The starting design was an antibody Fv against a YdaS/YdaT antitoxin, part of a toxin-antitoxin system from Pseudomonadota. Nothing here was measured: every structure and outcome is a computed prediction.

Target: MNLNQYLNEIENSNRFAKRIGVPLPSVSHWRHNKRQVPLAKALLIESATNGLVTRKELRPDDWQTWWPELAKKEQTDSEKAA

Starting design: VH: EVQLQQSGPELVKPGASVKISCKASGYTSLEYYMHWVKQSHGKSLEWVGYTFPAVGLIGYNQKFKSKATLTLDNSSRTAYMELRSLTSEDSAVYYCVREIFYGKHYGKIYWGQGTTLTVSS VL: DIKMTQSPSSMYASLGERVTITCKASQGIYNFLSWFQQKPGKSPKTLIYRASNLMDGVPSRFSGSGSGQDYSLTISSLEYEDMGIYYCLQTLGGLSTFGAGTKLELK

Predicted structure:
């Protein structure tokens, strides 16, 4: 799921921002795609949502560059299915 | 193999503080939750809070926010829970609980052996 | 906060009987649900994680099922060593809550 869905369905933005220690405007900009989620915040958001909002979802254009181990895991899983 | 070793039992007087430790061994990833759980005698389990070492995320049950302080030392792979201003109501068994967040063991949950705290005047 | 309503609070069952214990969440929890067993004087032991996955070393007579708000733990054929207290735990979104527990006693 994306961050906007999470904040609509599971936990409101104000509670989420307070819980992860970021300004509410930052959460607003991230959920509306007005700013890119910083690398340091991507794992924070992923862990705070217990994996419902992933690093791949938060950084869809460049996640393979920053987390090549996640791309390698997907390839390994495909090889095991063969 | 994932193993959790908690510090030994504590007998303390009201008003004191205590710090309970939980040393994790086994898999070396920092992507996991370390939860703390309170079990009073003959009662249900209560969740105190968690830490997530990889990013230093800390979450508290609001009931325990003024009672407990959760810390961690990644170099020793040890989590700590400090309980302050102790009363007899704090007498319980306290558990650390590791929830794996990374790899093939994703989602698996392991319990520590428990630490008995007795607060007696 | 997500409330977990566990039922029954206690039950009696015979050896070989099929036993089912349920937990209902106050909202959808996306299968972030686990089941534990606790015997007197012992630490809890996780049986099921992520709603339906067996922990290593847990007998296959245990199974978990459910989705959304409604989850079940089933013991297909009760054995003597299965006596104890069973709990559910939800771990969605950073704040976790336990069910109140189910005491399982031999009839």
């Amino acid at each position: 799921m994306n961050l906007n869905q999470y904040l609509n369905e599971i936990e409101n933005s104000n509670r989420f921002a307070k819980r992860i220690g970021v300004p509410l405007p930052s959460v607003s900009h991230w959920r509306h795609n007005k700013r890119q989620v910083p690398l340091a915040k991507a794992l924070l958001i992923e862990s705070a949502t217990n994996g419902l909002v992933t690093r791949k979802e938060l950084r869809p254009d460049d996640w393979q560059t920053w987390w090549p181990e996640l791309a390698k895991k997907e390839q390994t899983d495909s090889e095991k299915a063969a | 193999e994932v193993q959790l070793q908690q510090s030994g039992p504590e007998l303390v007087k009201p008003g004191a503080s205590v710090k309970i430790s939980c040393k994790a061994s086994g898999y070396t990833s920092l992507e996991y939750y370390m939860h703390w759980v309170k079990q009073s005698h003959g009662k249900s389990l209560e969740w105190v809070g968690y830490t997530f070492p990889a990013v230093g995320l800390i979450g508290y049950n609001q009931k325990f926010k003024s009672k407990a302080t959760l810390t961690l030392d990644n170099s020793s792979r040890t989590a700590y829970m400090e309980l302050r201003s102790l009363t007899s109501e704090d007498s319980a068994v306290y558990y650390c609980v590791r929830e794996i967040f990374y790899g093939k063991h994703y989602g698996k949950i392991y319990w520590g052996q428990g630490t008995t705290l007795t607060v007696s005047s | 906060d997500i409330k977990m309503t566990q039922s029954p609070s206690s039950m009696y069952a015979s050896l070989g009987e099929r036993v089912t214990i349920t937990c209902k969440a106050s909202q959808g929890i996306y299968n972030f649900l686990s089941w534990f067993q606790q015997k007197p004087g012992k630490s809890p032991k996780t049986l099921i994680y992520r709603a339906s996955n067996l922990m290593d070393g847990v007998p296959s007579r245990f199974s978990g099922s459910g989705s959304g708000q409604d989850y079940s733990l089933t013991i297909s054929s009760l054995e003597y060593e299965d006596m104890g207290i069973y709990y559910c735990l939800q771990t969605l979104g950073g704040l976790s809550t336990f069910g109140a527990g189910t005491k399982l006693e031999l009839k």

Numbering runs sequentially along each chain. Binder residues are marked heavy or light, and all others belong to the target.

The Fv sat over the target helix bearing Leu43 to Ala48 and the following loop of Asn50, Gly51 and Leu52. Heavy Phe52, Val55 and Leu57 covered the helix, while heavy Tyr33, heavy Phe101, light Phe32 and light Thr91 surrounded Asn50. Light Tyr30 and Leu92 met the hydrophobic patch at Ile10 and Leu52. This design was the first incumbent, the running best on which each trial was built.

## Trial 1

The mutations were heavy Glu31→Pro, heavy Tyr50→Phe and light Phe32→Leu. The glutamate had touched Leu43 and formed a salt bridge with Arg55, the tyrosine had hydrogen-bonded to Arg19, and the phenylalanine had rested on Asn50 and Leu52. Predicted affinity decreased sharply, and no reliable pose emerged. Losing the charge and hydroxyl that paired with the target's arginines may have contributed.

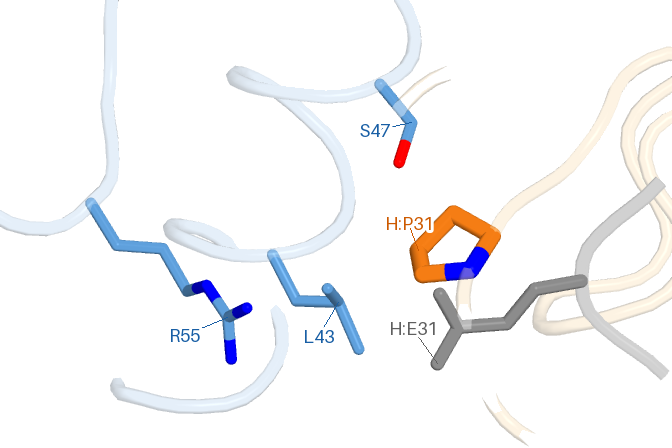
Heavy Glu31→Pro near Leu43, Ser47 and Arg55, with the old side chain gray, the new one orange and target residues blue. Each close-up shows one of several predicted models, with close polar atoms joined by dashes; some don't hold up in repeat predictions, and the text doesn't count them.

## Trial 2

Heavy Tyr33→Ser came with light Tyr30→Phe. The heavy tyrosine had lain against Ser47 and Asn50, hydrogen-bonding to the backbone of the first and to the second. The light one had covered Met1, Ile10 and Leu52 and hydrogen-bonded to Glu9. Predicted affinity decreased. In a shifted pose, the serine only grazed Asn50, and the phenylalanine kept Met1 and Leu52 alone. New hydrogen bonds to Glu46 and Arg55 elsewhere apparently did not compensate.

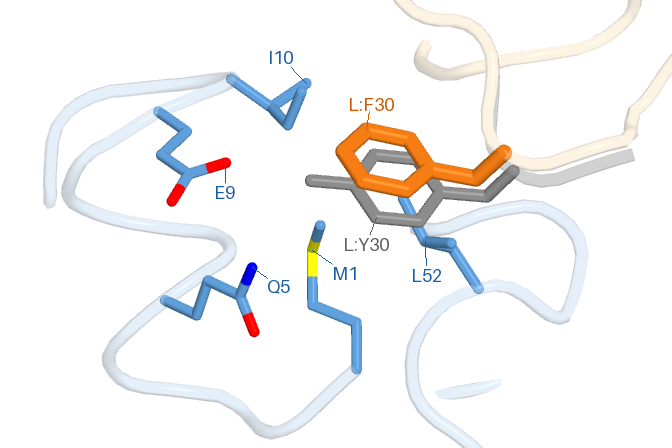
Light Tyr30→Phe near Met1, Glu9, Ile10 and Leu52, with the old binder overlaid on the new pose.

## Trial 3

Heavy Phe52→Trp enlarged a ring lying on Ser47, and light Gly94→Lys added a long, charged side chain where glycine had skirted Arg19 and Ala48. There was a large decrease in predicted affinity, with no dependable placement of the Fv. Either mutation could have crowded the interface, and Arg19 might also repel lysine.

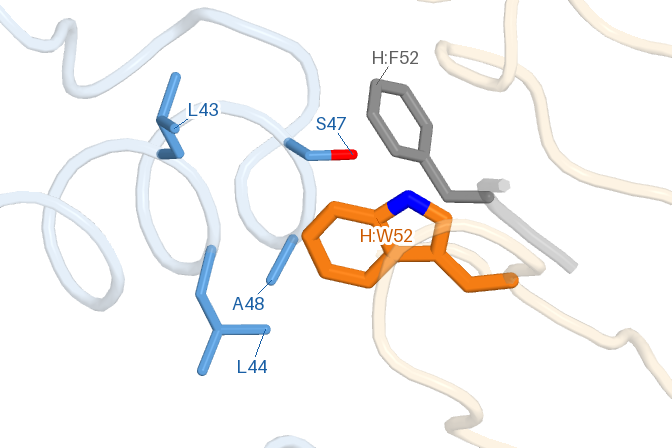
Heavy Phe52→Trp beside Leu43, Leu44, Ser47 and Ala48.

## Trial 4

This trial combined heavy Phe52→Lys, over Ser47, with light Tyr30→Arg, at the hydrophobic patch and Glu9, and light Gly94→Leu, near Arg19 and Ala48. Predicted affinity decreased steeply, leaving the pose uncertain. Flexible, charged side chains were probably poor substitutes for rings on largely uncharged surfaces.

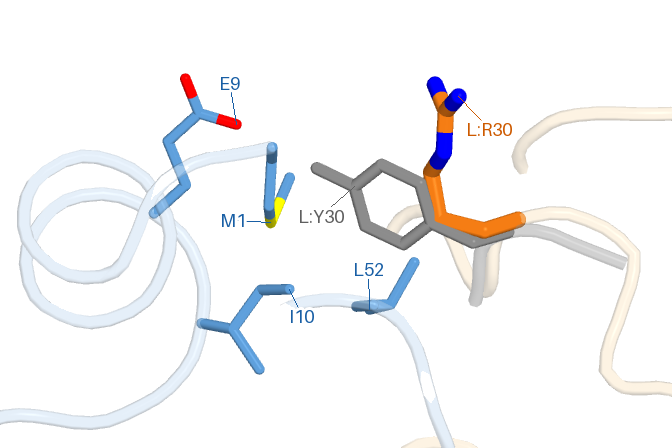
Light Tyr30→Arg near Met1, Glu9, Ile10 and Leu52, overlaid on the earlier pose.

## Trial 5

Light Phe32→Glu alone replaced the ring against Asn50 and Leu52. The result was a large decrease in predicted affinity and no trustworthy pose. A carboxylate beside Leu52 would give up water for little in return, suggesting that this site prefers a nonpolar partner.

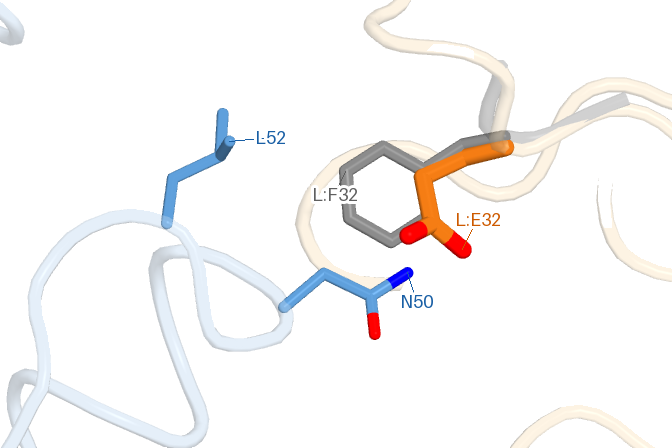
Light Phe32→Glu beside Asn50 and Leu52, overlaid on the earlier pose.

## Trial 6

Heavy Phe52→Trp, at the contact with Ser47, was tested by itself. Predicted affinity decreased greatly, and the Fv could not be placed with confidence. This mutation was thus enough to account for trial 3, perhaps because the larger indole did not fit against the helix.

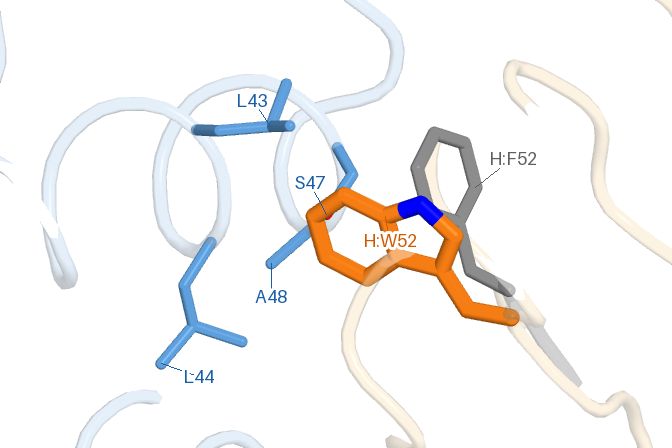
Heavy Phe52→Trp near Leu43, Leu44, Ser47 and Ala48, overlaid on the earlier pose.

## Trial 7

Heavy Tyr33→Phe, heavy Phe101→Leu and light Phe32→Leu altered the rings around Asn50. Heavy Phe101 had also spanned Glu46, Ser47 and Gly51. Predicted affinity decreased sharply, without a credible pose. Removing the tyrosine's hydrogen-bonding hydroxyl while shrinking its neighbours may have left Asn50 poorly enclosed.

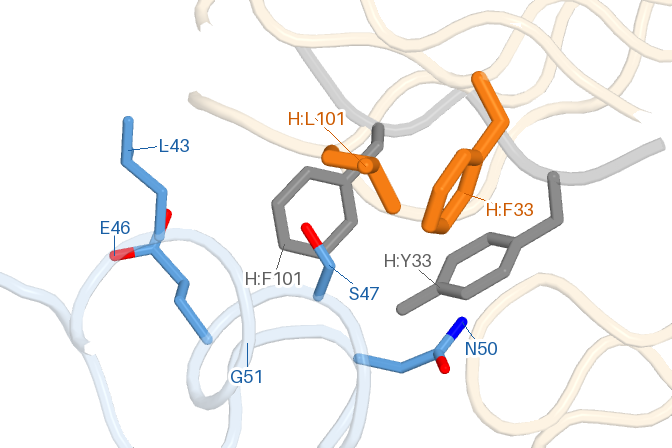
Heavy Phe101→Leu and Tyr33→Phe around Glu46, Ser47, Asn50 and Gly51.

## Trial 8

Light Thr91→Ser removed a methyl group from a residue whose backbone hydrogen-bonded to Asn50. Predicted affinity increased, and the variant became the incumbent. The serine kept that bond and added one from its side chain, while heavy Phe52 gained contact with Leu43. The smaller residue probably had more freedom to settle against Asn50.

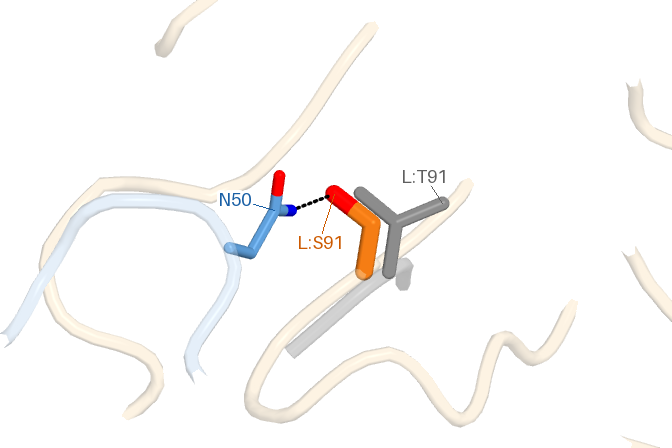
Light Thr91→Ser beside Asn50.

## Trial 9

Heavy Tyr33→Arg and light Phe32→Ala replaced rings flanking Asn50, and light Gly93→Trp changed a residue whose backbone bonded to Arg19. A steep decrease in predicted affinity followed, and the pose was unresolved. Lost packing around Asn50 was a plausible cause, though the tryptophan's part could not be separated.

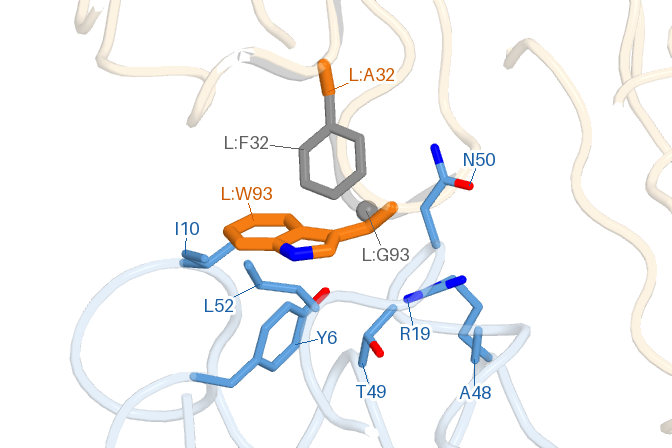
Light Gly93→Trp and Phe32→Ala near Ile10, Arg19, Asn50 and Leu52, overlaid on the earlier pose.

## Trial 10

Heavy Phe101→Leu and light Phe32→Leu shrank the rings covering Glu46, Ser47 and the Asn50 loop. Predicted affinity decreased greatly, with no reliable pose, even though heavy Tyr33 was intact. The pair may have removed too much surface, but neither mutation was tested alone.

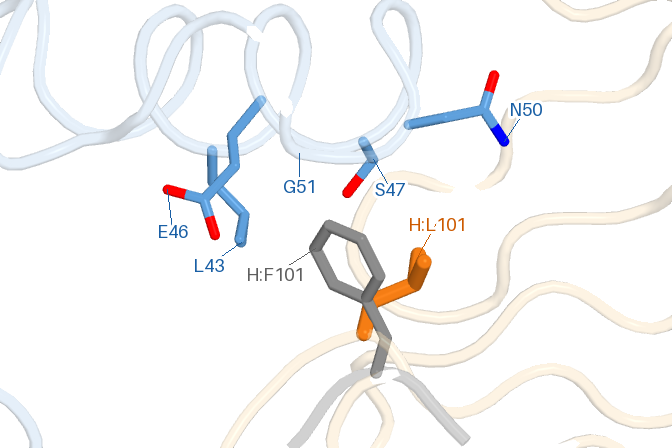
Heavy Phe101→Leu near Glu46, Ser47, Asn50 and Gly51.

## Trial 11

Heavy Tyr102→Thr shortened a side chain touching Glu69 and Leu70. Predicted affinity was essentially unchanged, so the incumbent stayed. The threonine made no lasting contact, and the side-chain bond from light Ser91 to Asn50 disappeared. Neither that bond nor the tyrosine's packing seemed essential.

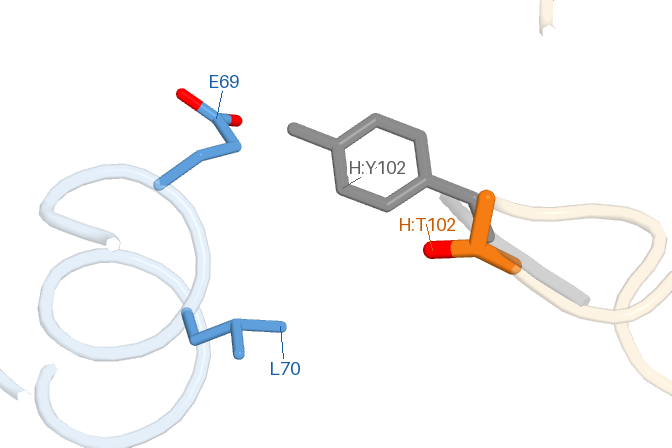
Heavy Tyr102→Thr near Glu69 and Leu70.

## Trial 12

Heavy Tyr33→Ser, at Ser47 and Asn50, was joined by heavy Val55→Leu, over Leu43 and Leu44, and light Tyr30→Arg, at the hydrophobic patch. Predicted affinity decreased sharply and no convincing pose formed. Losing both tyrosines likely mattered, which left the leucine's effect unknown.

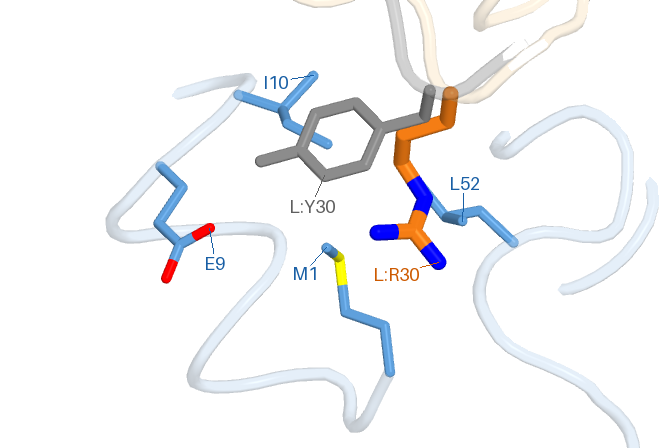
Light Tyr30→Arg near Met1, Glu9, Ile10 and Leu52, overlaid on the earlier pose.

## Trial 13

Heavy Val55→Ser changed the contact with Leu43 and Leu44, and light Gly93→Ile the residue whose backbone bonded to Arg19. The pair increased predicted affinity and was carried forward. The serine still touched both leucines and added a hydrogen bond to Ser47. The isoleucine traded the Arg19 bond for packing against Tyr6, Ile10 and Glu11. Either gain could have outweighed the contacts that other heavy residues lost with Leu43 and Ser47.

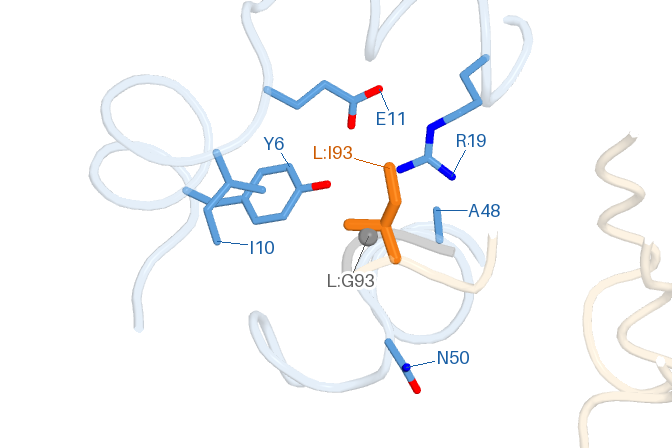
Light Gly93→Ile among Tyr6, Ile10, Glu11 and Arg19.

## Trial 14

Heavy Ser55→Val reversed the mutation beside Leu43, Leu44 and Ser47, while light Leu95→Thr changed a residue with no persistent target contact. Predicted affinity decreased. The valine touched both leucines and neighbouring contacts returned, but the hydrogen bond to Ser47 was gone. That pointed to the serine's hydroxyl as useful, although an indirect effect of the threonine remained possible.

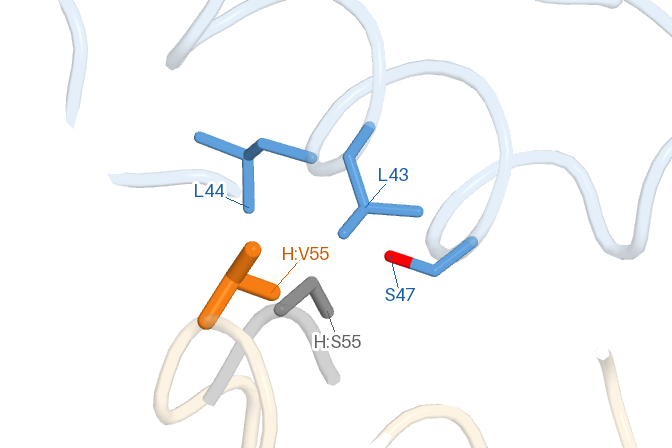
Heavy Ser55→Val beside Leu43, Leu44 and Ser47.

## Trial 15

Heavy Tyr33→Asn replaced the ring on Ser47 and Asn50, and heavy Tyr106→Val a residue that by now only brushed Asn50. The outcome was a decrease in predicted affinity. The asparagine kept the bond to the Ser47 backbone but lost the packing and the bond to Asn50, while the valine remained peripheral. Heavy Ser55 also lost its bond to Ser47. A small polar group apparently could do only part of heavy Tyr33's job.

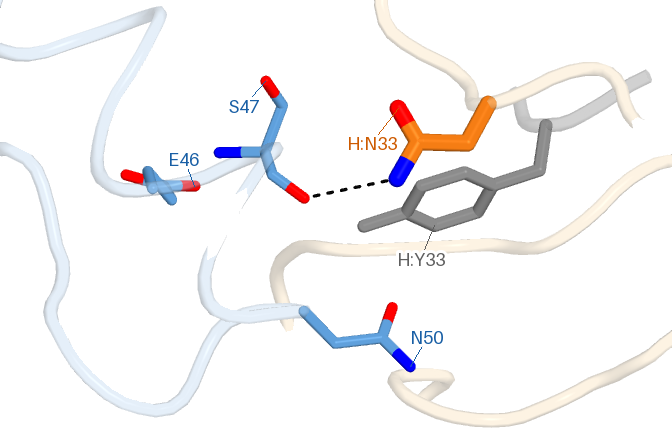
Heavy Tyr33→Asn near Glu46, Ser47 and Asn50.

## Trial 16

The mutations were light Phe32→Leu, against Asn50 and Leu52, light Ile93→Gly, against Tyr6, Ile10 and Glu11, and light Leu95→Gln, which had no steady partner. Predicted affinity increased, giving a new incumbent. The leucine kept the phenylalanine's contacts, the glycine only skimmed the target, and the glutamine stayed clear. Heavy Tyr50 regained its bond to Arg19, and light Tyr30 its contacts with Met1 and Leu52, so the Fv may have seated better. No single mutation could be credited, but leucine was evidently acceptable in this setting, unlike in trials 1, 7 and 10.

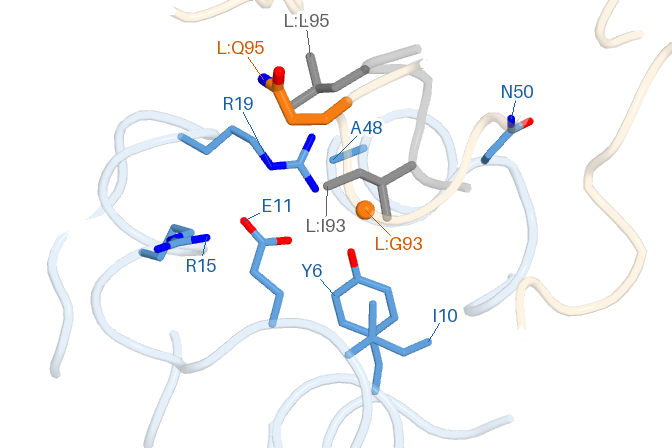
Light Ile93→Gly and Leu95→Gln near Tyr6, Ile10, Glu11 and Arg19.

## Trial 17

Light Leu32→Tyr, Ser91→His and Gly94→Leu each added bulk. The old residues had, respectively, touched Asn50 and Leu52, bonded to Asn50 through the backbone, and grazed Arg19 and Ala48. Predicted affinity decreased greatly. Yet the tyrosine hydrogen-bonded to the backbone of Asn50 and Leu52, the histidine added a bond to Asn50, and the leucine met Ala48 and Asn50. Heavy Leu57 lost Ser47, but the contacts did not explain so large a drop. Crowding around Asn50 was one possibility.

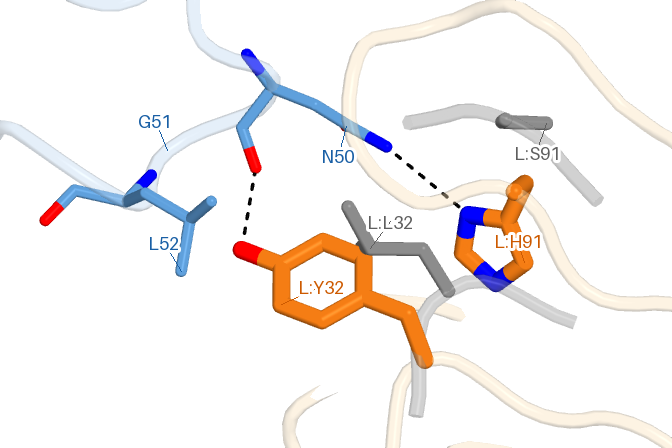
Light Leu32→Tyr and Ser91→His around Asn50, Gly51 and Leu52.

## Trial 18

Heavy Tyr33→Leu replaced the ring on Ser47 and Asn50, and light Tyr30→Ser the ring at the hydrophobic patch and Glu9. Predicted affinity decreased steeply, with no dependable pose. Leucine cannot make the side-chain bond to the Ser47 backbone, and serine was probably too short to cover the patch.

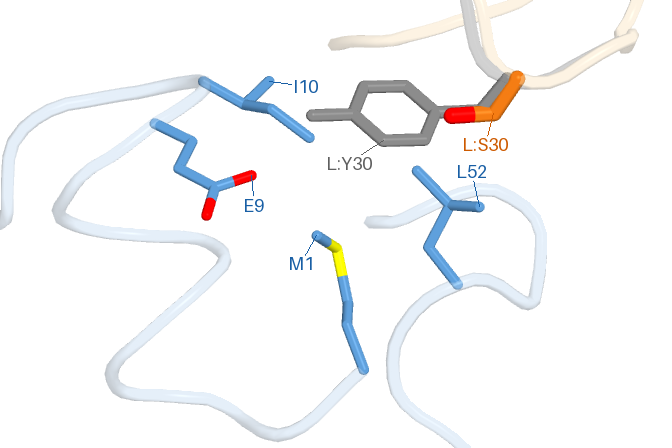
Light Tyr30→Ser near Met1, Glu9, Ile10 and Leu52, overlaid on the earlier pose.

## The final design

The best design came from trial 16. It differed from the start by heavy Val55→Ser and light Phe32→Leu, Thr91→Ser and Leu95→Gln. Its interface was confidently modelled, and its predicted affinity was far higher than the starting design's.

Final design: VH: EVQLQQSGPELVKPGASVKISCKASGYTSLEYYMHWVKQSHGKSLEWVGYTFPASGLIGYNQKFKSKATLTLDNSSRTAYMELRSLTSEDSAVYYCVREIFYGKHYGKIYWGQGTTLTVSS VL: DIKMTQSPSSMYASLGERVTITCKASQGIYNLLSWFQQKPGKSPKTLIYRASNLMDGVPSRFSGSGSGQDYSLTISSLEYEDMGIYYCLQSLGGQSTFGAGTKLELK

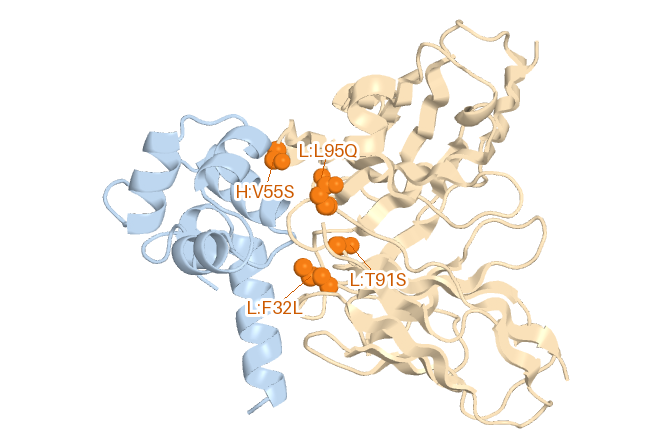
The final complex, with the target pale blue, the binder pale orange and the side chains that differ from the start as orange spheres.

## What this target wants

The predictions favored a close fit around Ser47 and Asn50. That meant tyrosine at heavy 33 for both packing and hydrogen bonding, phenylalanine at heavy 52 and 101, and a small serine at light 91. Along the helix, they favored nonpolar cover from heavy Leu57 and, probably, a hydroxyl at heavy 55 to reach Ser47.

Near Ile10 and Leu52, the favored designs had tyrosine at light 30, which also bonded to Glu9, leucine at light 92, and leucine or phenylalanine at light 32. They also kept heavy Glu31 and Tyr50, facing Arg55 and Arg19. Heavy Tyr102 appeared dispensable.

The clearest things to avoid were tryptophan at heavy 52 and a negative charge at light 32. Every variant that replaced heavy Tyr33, heavy Phe101, light Tyr30 or light Gly94 also had lower predicted affinity, though always alongside other mutations. Extra contacts from bulkier side chains around Asn50 were no guarantee of improvement.